The binder covers a patch of beta strands and adjoining loops on its target, a thermonuclease family protein. The patch offers exposed strand backbone, a group of mostly nonpolar side chains and a polar rim. The binder is a nanobody, numbered sequentially along its chain. All structures and binding outcomes here are computed predictions, not experimental measurements.

Target sequence: MRYLISVFSIWLAVPAIAQSLHVRDADTIVVDGTPVRLNGVDAPELGTQSGQNAKRWMVNYLRGKSITCELNGDRTHDRWVGVCFADGQDIGAAVIAAGHALDCARFSGGRYARLETPAARSRLRRARYC

Starting nanobody: AVQLQASGGGFVQPGGSLRLSCAASGFTFSTYNMGWFRQAPGKEREFVSAISRLGSFTYYADSVKGRFTISRDNSKNTVYLQMNSLRAEDTATYYCAAKRGGWFGIGDPEYYEYWGQGTQVTVSS

Co-folded model of the target and the binder:
Amino acid sequence: MRYLISVFSIWLAVPAIAQSLHVRDADTIVVDGTPVRLNGVDAPELGTQSGQNAKRWMVNYLRGKSITCELNGDRTHDRWVGVCFADGQDIGAAVIAAGHALDCARFSGGRYARLETPAARSRLRRARYC
Amino acid sequence: AVQLQASGGGFVQPGGSLRLSCAASGFTFSTYNMGWFRQAPGKEREFVSAISRLGSFTYYADSVKGRFTISRDNSKNTVYLQMNSLRAEDTATYYCAAKRGGWFGIGDPEYYEYWGQGTQVTVSS
């Protein structure tokens, strides 16, 4: 009796390059190694409890989502400025509607103003340049 | 040999649409940012739009924001420009170009290593 040895070719699928994401704070994210300042979003500083809460919210909100950004060519400090989307949802809209940031109308043209919550308006201080 | 082949141009009325394609060969497409530039007769070549190597970032010249959409398909080594609401001022030869490295200089043609031969877009009544 002859044994037939079948050689099965295993094709290992090459994984797609996954997007990298790091949240610096609630108005700055690092996408594929590029820091992006969310245009028109005024989030509290990390040195405050509100800033820490906003960052935590952003980390949880963005987990598992695909991020795209339309950059506007402006650069501030080490960051590009843009509008970013998580699975097609405007991230700036989401963080402001969640009560963790205020609209910065000087830069947004008022895009997020109607999304501000009353609690956020009373609790957060809008930056002077907004 | 590196080749960028732009296509999809033509004649169109104001308010019309065209979709440009740029097929790439001879280099690792997914490691390059891609840009679209245009040049009308007697004018300097100007930036239109760019997309990052993985498609995460887009950037548009102010004159085309809201009307043009850049996209890429790395499985087909192709970058696209969907042009809607076309105007007479959009009449030009459109060039695709490839830029290695980071996002710095994305709007500056001098930072682009490879260039296509262009495709003509003519918007006239």

In the starting design, CDR2 pairs with a target strand through backbone hydrogen bonds, from Ser56 to target Cys69 and from Thr58 to target Cys69 and Leu71. Ser56 also hydrogen-bonds to target Gln19 and Asp32, while Phe57 lies against target Val31, Thr34, Val36, Cys69 and Leu71. Further along the binder, Tyr59 meets target Asn72 and Gly73, and framework Tyr60 meets target Glu70. From CDR3, Trp103 rests on target Leu71 and Trp80. This design is the first running best.

Trial 1 combines L54F, T58A, Y59A and W103F, and predicted binding is much weaker. The variant cannot be placed reliably, so its contacts are unknown. Alanine can still make the backbone bonds of Thr58, but it cannot replace the Tyr59 ring against target Asn72 and Gly73. Lost packing is a plausible cause, although no mutation is isolated.

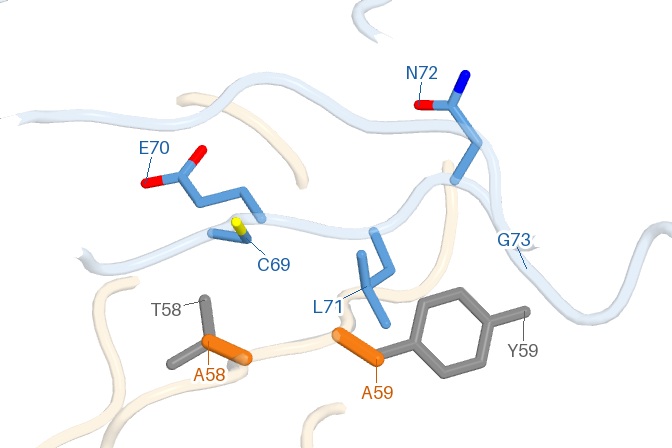
T58A and Y59A near target Cys69, Leu71, Asn72 and Gly73, with old side chains gray, new ones orange and target residues blue. Each close-up shows one of several predicted models, with close polar atoms joined by dashes; the description keeps to bonds found in a majority of the models.

Trial 2 introduces L54Y, G55N, W103V and F104Y, a set strongly disfavored by the calculation. No dependable binding mode emerges. Binder Leu54, Gly55 and Phe104 only graze the target beforehand, whereas Trp103 covers target Leu71 and Trp80. Valine may be too short to do the same, and replacing glycine may also restrict the CDR2 turn.

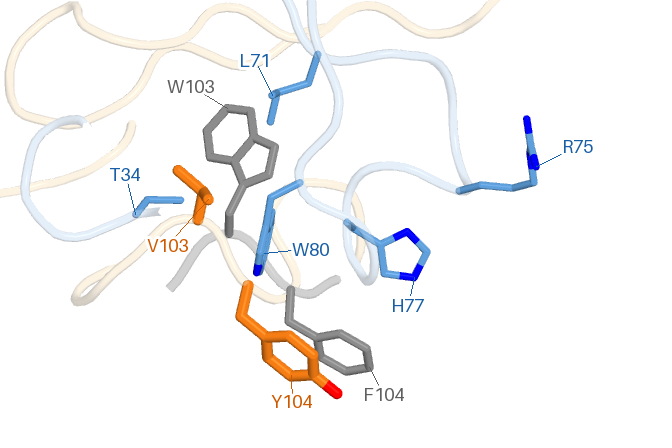
W103V and F104Y beside target Leu71, Arg75 and Trp80.

Trial 3 makes the single mutation F57Y, and the variant is predicted to bind far more weakly. Its position on the target becomes uncertain. Tyrosine adds only a hydroxyl to the ring that sits among target Val31, Val36 and Leu71, which suggests that this nonpolar site poorly accommodates the extra length or polarity.

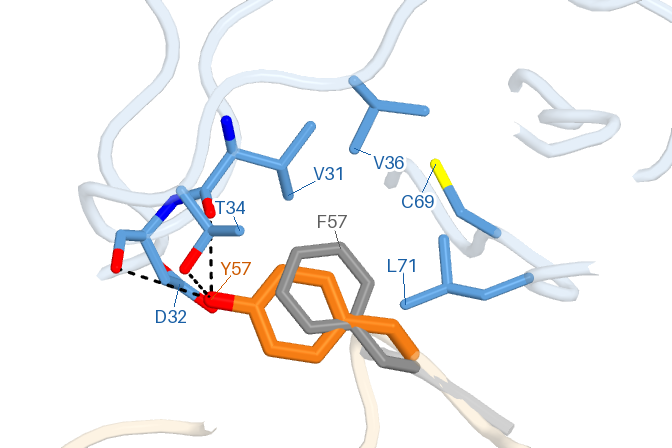
F57Y among target Val31, Thr34, Val36, Cys69 and Leu71.

Trial 4 tests L54R in CDR2 and leaves predicted binding about the same. Leucine only brushes target Ile17 and Asp32, whereas arginine hydrogen-bonds to the Ile17 backbone and lies against Asp32, forming a salt bridge. The cost of taking charged groups out of water may offset these gains. The mutation is not kept.

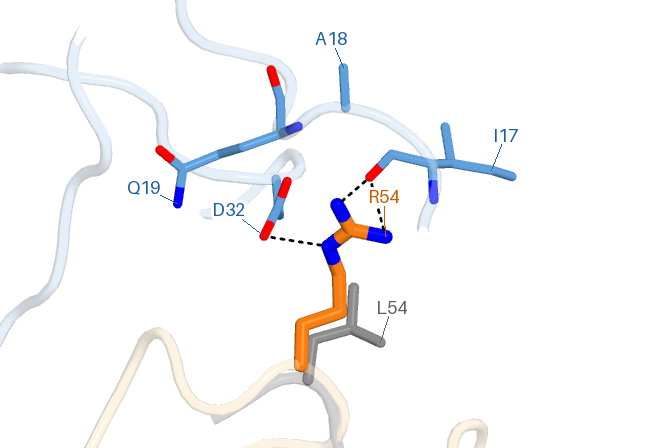
L54R beside target Ile17, Gln19 and Asp32.

In trial 5, L54R, S56D, F57T and W103F together are expected to hurt greatly. The calculation finds no reliable arrangement for the complex. Aspartate would put a negative charge where Ser56 bonds to target Asp32, inviting repulsion, and threonine would fill much less space than Phe57. Either could contribute.

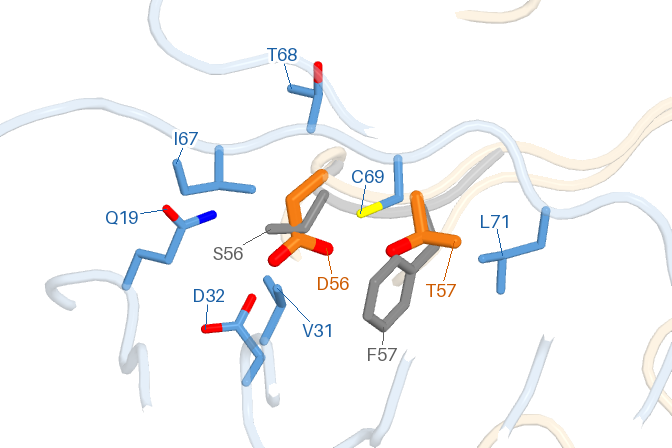
S56D and F57T, laid onto the earlier design's pose, near target Gln19, Val31, Asp32 and Cys69.

Trial 6 brings in N33A, F57T, W103F and F104L, and predicted binding is weaker. Of the target residues that Phe57 touches, Thr57 reaches only Leu71. Binder Ser56 also loses its bond to target Gln19, and Tyr59 its contact with target Asn72. Phe103 retains target Leu71 and Trp80, while Leu104 and CDR1 Ala33 make no persistent contact. Poor filling at position 57 is the likeliest explanation.

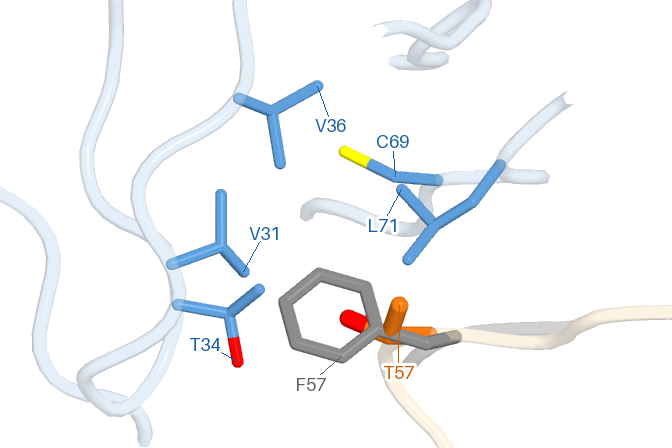
F57T with target Val31, Thr34, Val36, Cys69 and Leu71.

Trial 7 makes the single mutation F57L, and the variant is predicted to bind far more tightly. Leucine keeps target Val31, Thr34, Cys69 and Leu71 but gives up Val36. Elsewhere, binder Tyr59 gains target Leu71 and Trp80, and Trp103 gains target Thr34. A compact aliphatic side chain apparently fills the site better than threonine and lets its neighbors settle closer than an aromatic ring does. This design becomes the running best.

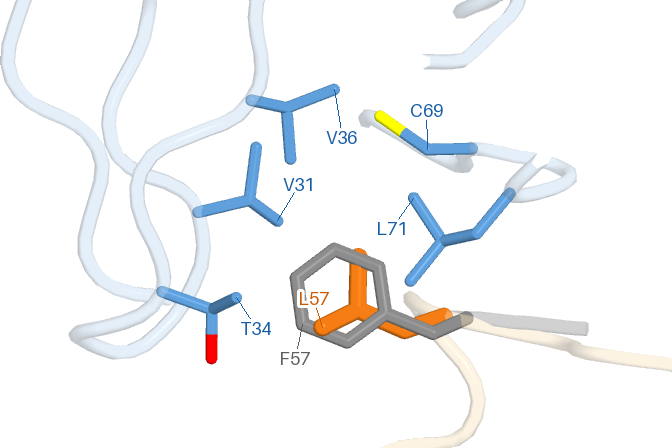
F57L with target Val31, Thr34, Val36, Cys69 and Leu71.

Trial 8 adds R53H, S56F, T58Y and W103E, which the calculation strongly disfavors. No trustworthy placement results. Phenylalanine cannot reproduce the side-chain hydrogen bonding of Ser56 near target Gln19 and Asp32, and Glu103 would bring charge against target Leu71 and Trp80. Both are plausible liabilities, but their effects cannot be separated from those of the other mutations.

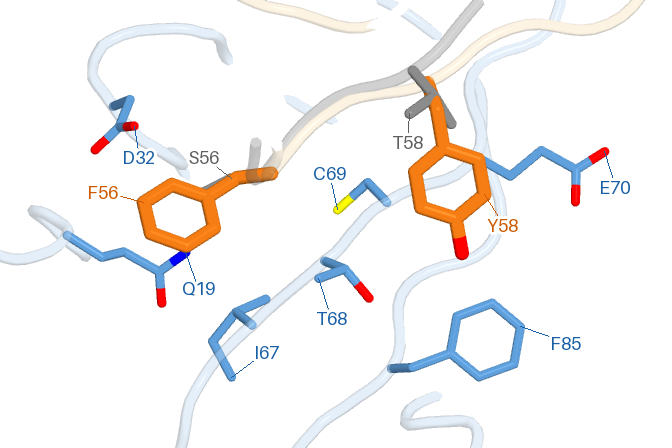
S56F and T58Y near target Gln19, Asp32, Cys69 and Glu70.

With L54R, L57T, W103F and E113D in trial 9, predicted binding is much weaker. Arg54 forms its salt bridge to target Asp32, but Thr57 loses target Val31, Thr34 and Cys69, and Phe103 loses target Thr34. Binder position 113 has no lasting contact before or after. As in trial 6, the bond from Ser56 to target Gln19 disappears, again pointing to threonine as too small or too polar for position 57.

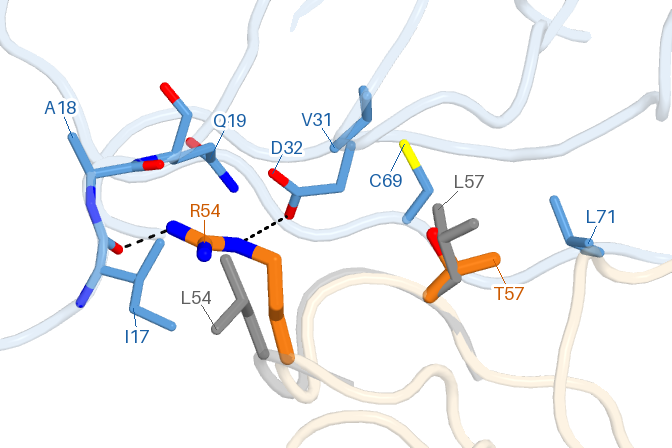
L57T and L54R near target Ile17, Val31, Asp32, Cys69 and Leu71.

Trial 10 tests W103F alone, with essentially no change in predicted binding. The smaller ring lets go of target Thr34 but stays on Leu71 and Trp80, which appear to be the more important partners. This makes W103F an unlikely sole cause of the earlier losses. The running best keeps Trp103.

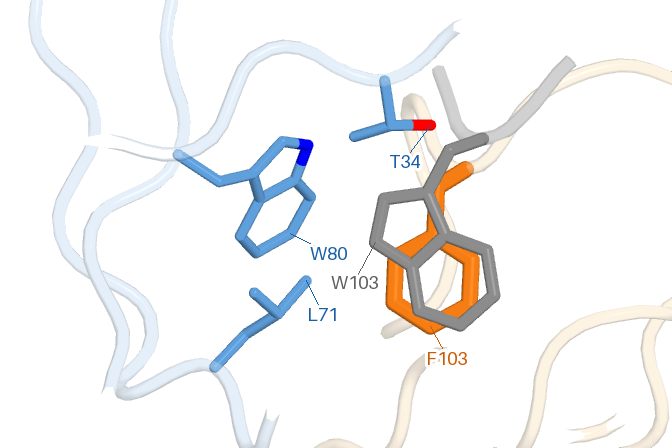
W103F against target Thr34, Leu71 and Trp80.

Trial 11 combines L54R, S56D, L57T and D108S and is expected to hurt severely. The binder's placement is unresolved. Its Asp108 has no regular target contact beforehand, so suspicion falls on positions 56 and 57. Both variants pairing Asp56 with Thr57 lack a reliable pose, whereas those pairing Ser56 with Thr57 retain one, consistent with repulsion by target Asp32.

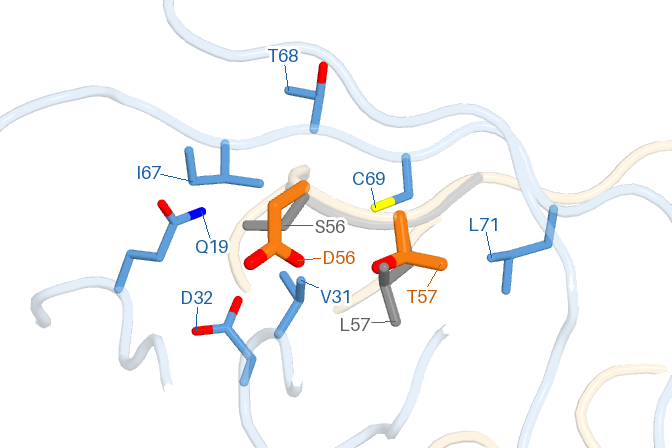
L57T and S56D, laid onto the earlier design's pose, near target Gln19, Val31, Asp32 and Leu71.

Trial 12 applies L54R to the Leu57 design, and the calculation is indifferent to it. Where Leu54 rests on target Ile17, arginine bonds to that residue's backbone, touches target Gln19 and pairs with target Asp32. As in trial 4, added polar contacts at the rim bring no clear predicted benefit, and the running best stands.

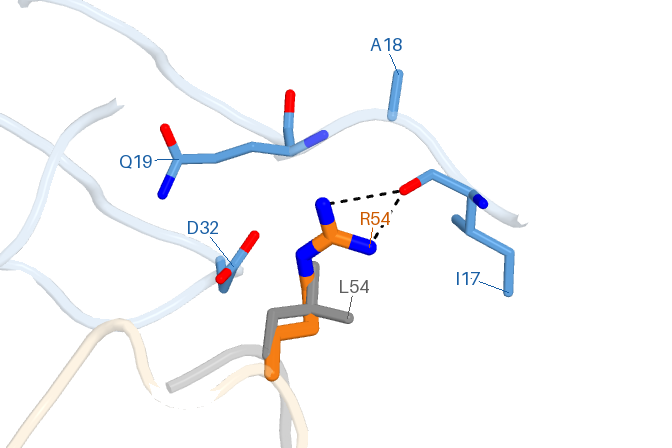
L54R with target Ile17, Ala18, Gln19 and Asp32.

In trial 13, I106V in CDR3 is expected to make little difference. Isoleucine leans on target Trp80, while the shorter valine makes no consistent contact, and binder Tyr59 loses target Leu71. These contacts seem to contribute little. Ile106 is retained.

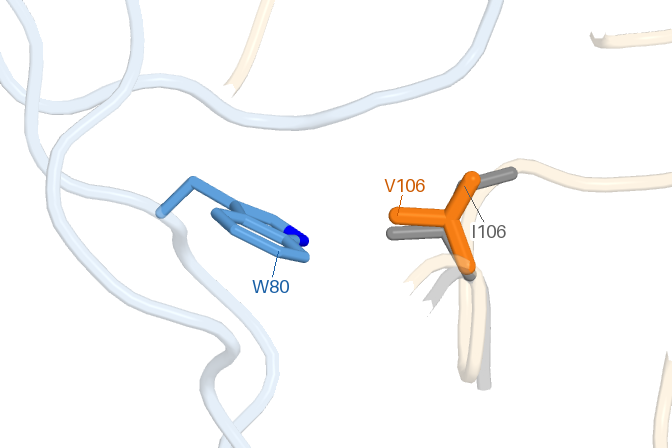
I106V next to target Trp80.

With L54R, T58Y, F104H and E113D in trial 14, predicted binding is stronger. Tyr58 preserves the backbone bonds to target Cys69 and Leu71 and adds packing against Cys69 and Glu70. Arg54 engages target Ile17, Gln19 and Asp32, while His104 and Asp113 in CDR3 have no sustained contact. Because L54R alone is neutral, a tyrosine ring lying along the target strand is an attractive explanation, but no variant isolates it. All four mutations pass into the new running best.

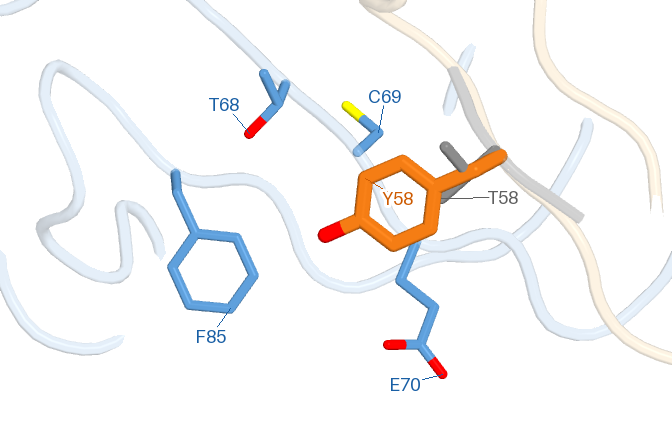
T58Y beside target Thr68, Cys69, Glu70 and Phe85.

Trial 15 makes W103F in this design, and predicted binding holds about level. Once more the contact with target Thr34 goes while those with Leu71 and Trp80 remain, suggesting that either aromatic ring serves here. The mutation is not carried forward.

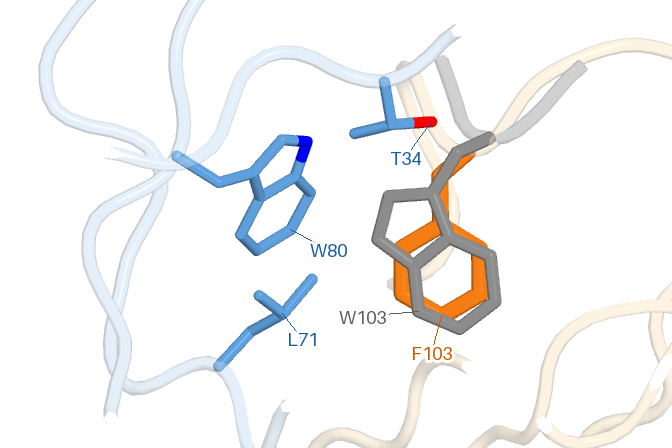
W103F beside target Thr34, Leu71 and Trp80.

Trial 16 introduces R54N, L57W, Y59W and W103I, and the variant is predicted to bind far more weakly. The binder shifts on the target. Asn54 hydrogen-bonds to target Asp32 but loses the salt bridge and the contacts with Ile17 and Gln19. Trp57 picks up target Asp32 and Leu71 while losing Cys69, Trp59 leaves target Asn72 and Gly73, and Ile103 reaches only target Trp80. Binder Ser56 also loses its bond to target Asp32, and Ile106 separates from target Trp80. The bulky tryptophans may push CDR2 out of position, although the mutations are not tested separately.

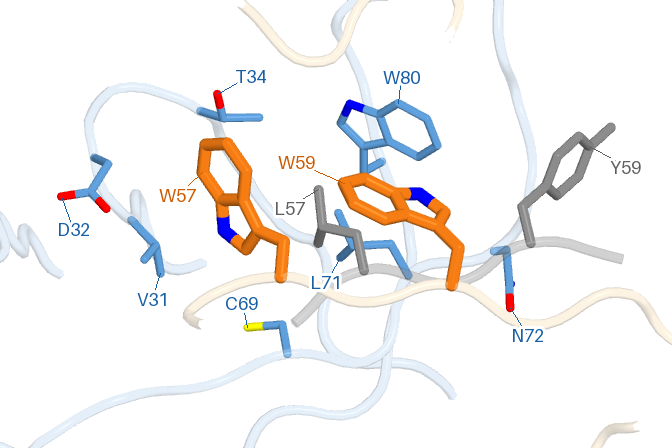
L57W and Y59W among target Val31, Asp32, Thr34, Leu71 and Trp80.

The overall best is the design from trial 14, which carries L54R, F57L, T58Y, F104H and E113D. It is predicted to bind far more tightly than the starting nanobody, and its interface is modelled with confidence.

Final nanobody: AVQLQASGGGFVQPGGSLRLSCAASGFTFSTYNMGWFRQAPGKEREFVSAISRRGSLYYYADSVKGRFTISRDNSKNTVYLQMNSLRAEDTATYYCAAKRGGWHGIGDPEYYDYWGQGTQVTVSS

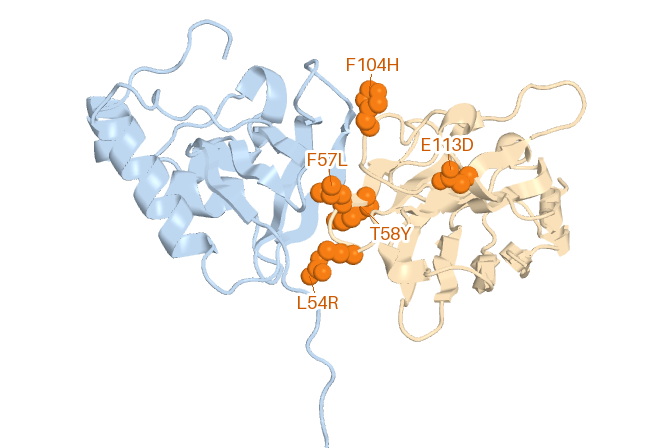
The final complex, with the target pale blue, the binder pale orange and side chains that differ from the start as orange spheres.

The predictions favor a binder whose CDR2 backbone pairs with the target strand at Cys69 and Leu71. The clearest side-chain preference is at binder position 57, where medium-sized, nonpolar leucine suits target Val31, Thr34 and Cys69. Phenylalanine is much less favored there and tyrosine less still, and every combination containing threonine or tryptophan at this position is disfavored. At position 56, the favored designs keep a small, neutral serine that bonds to target Gln19 and Asp32. Acidic or bulky replacements appear best avoided, though they occur only alongside other mutations.

Around this core, the best design lays tyrosines at positions 58, 59 and 60 along the target from Cys69 to Gly73. Binder position 103 supplies an aromatic ring, either tryptophan or phenylalanine, to target Leu71 and Trp80, whereas valine, isoleucine and glutamate appear there only in strongly disfavored combinations. The binder's edges are more permissive, accepting leucine or arginine at 54 and isoleucine or valine at 106. Overall, the calculation rewards well-fitted packing around the paired strand more than an added salt bridge at the rim.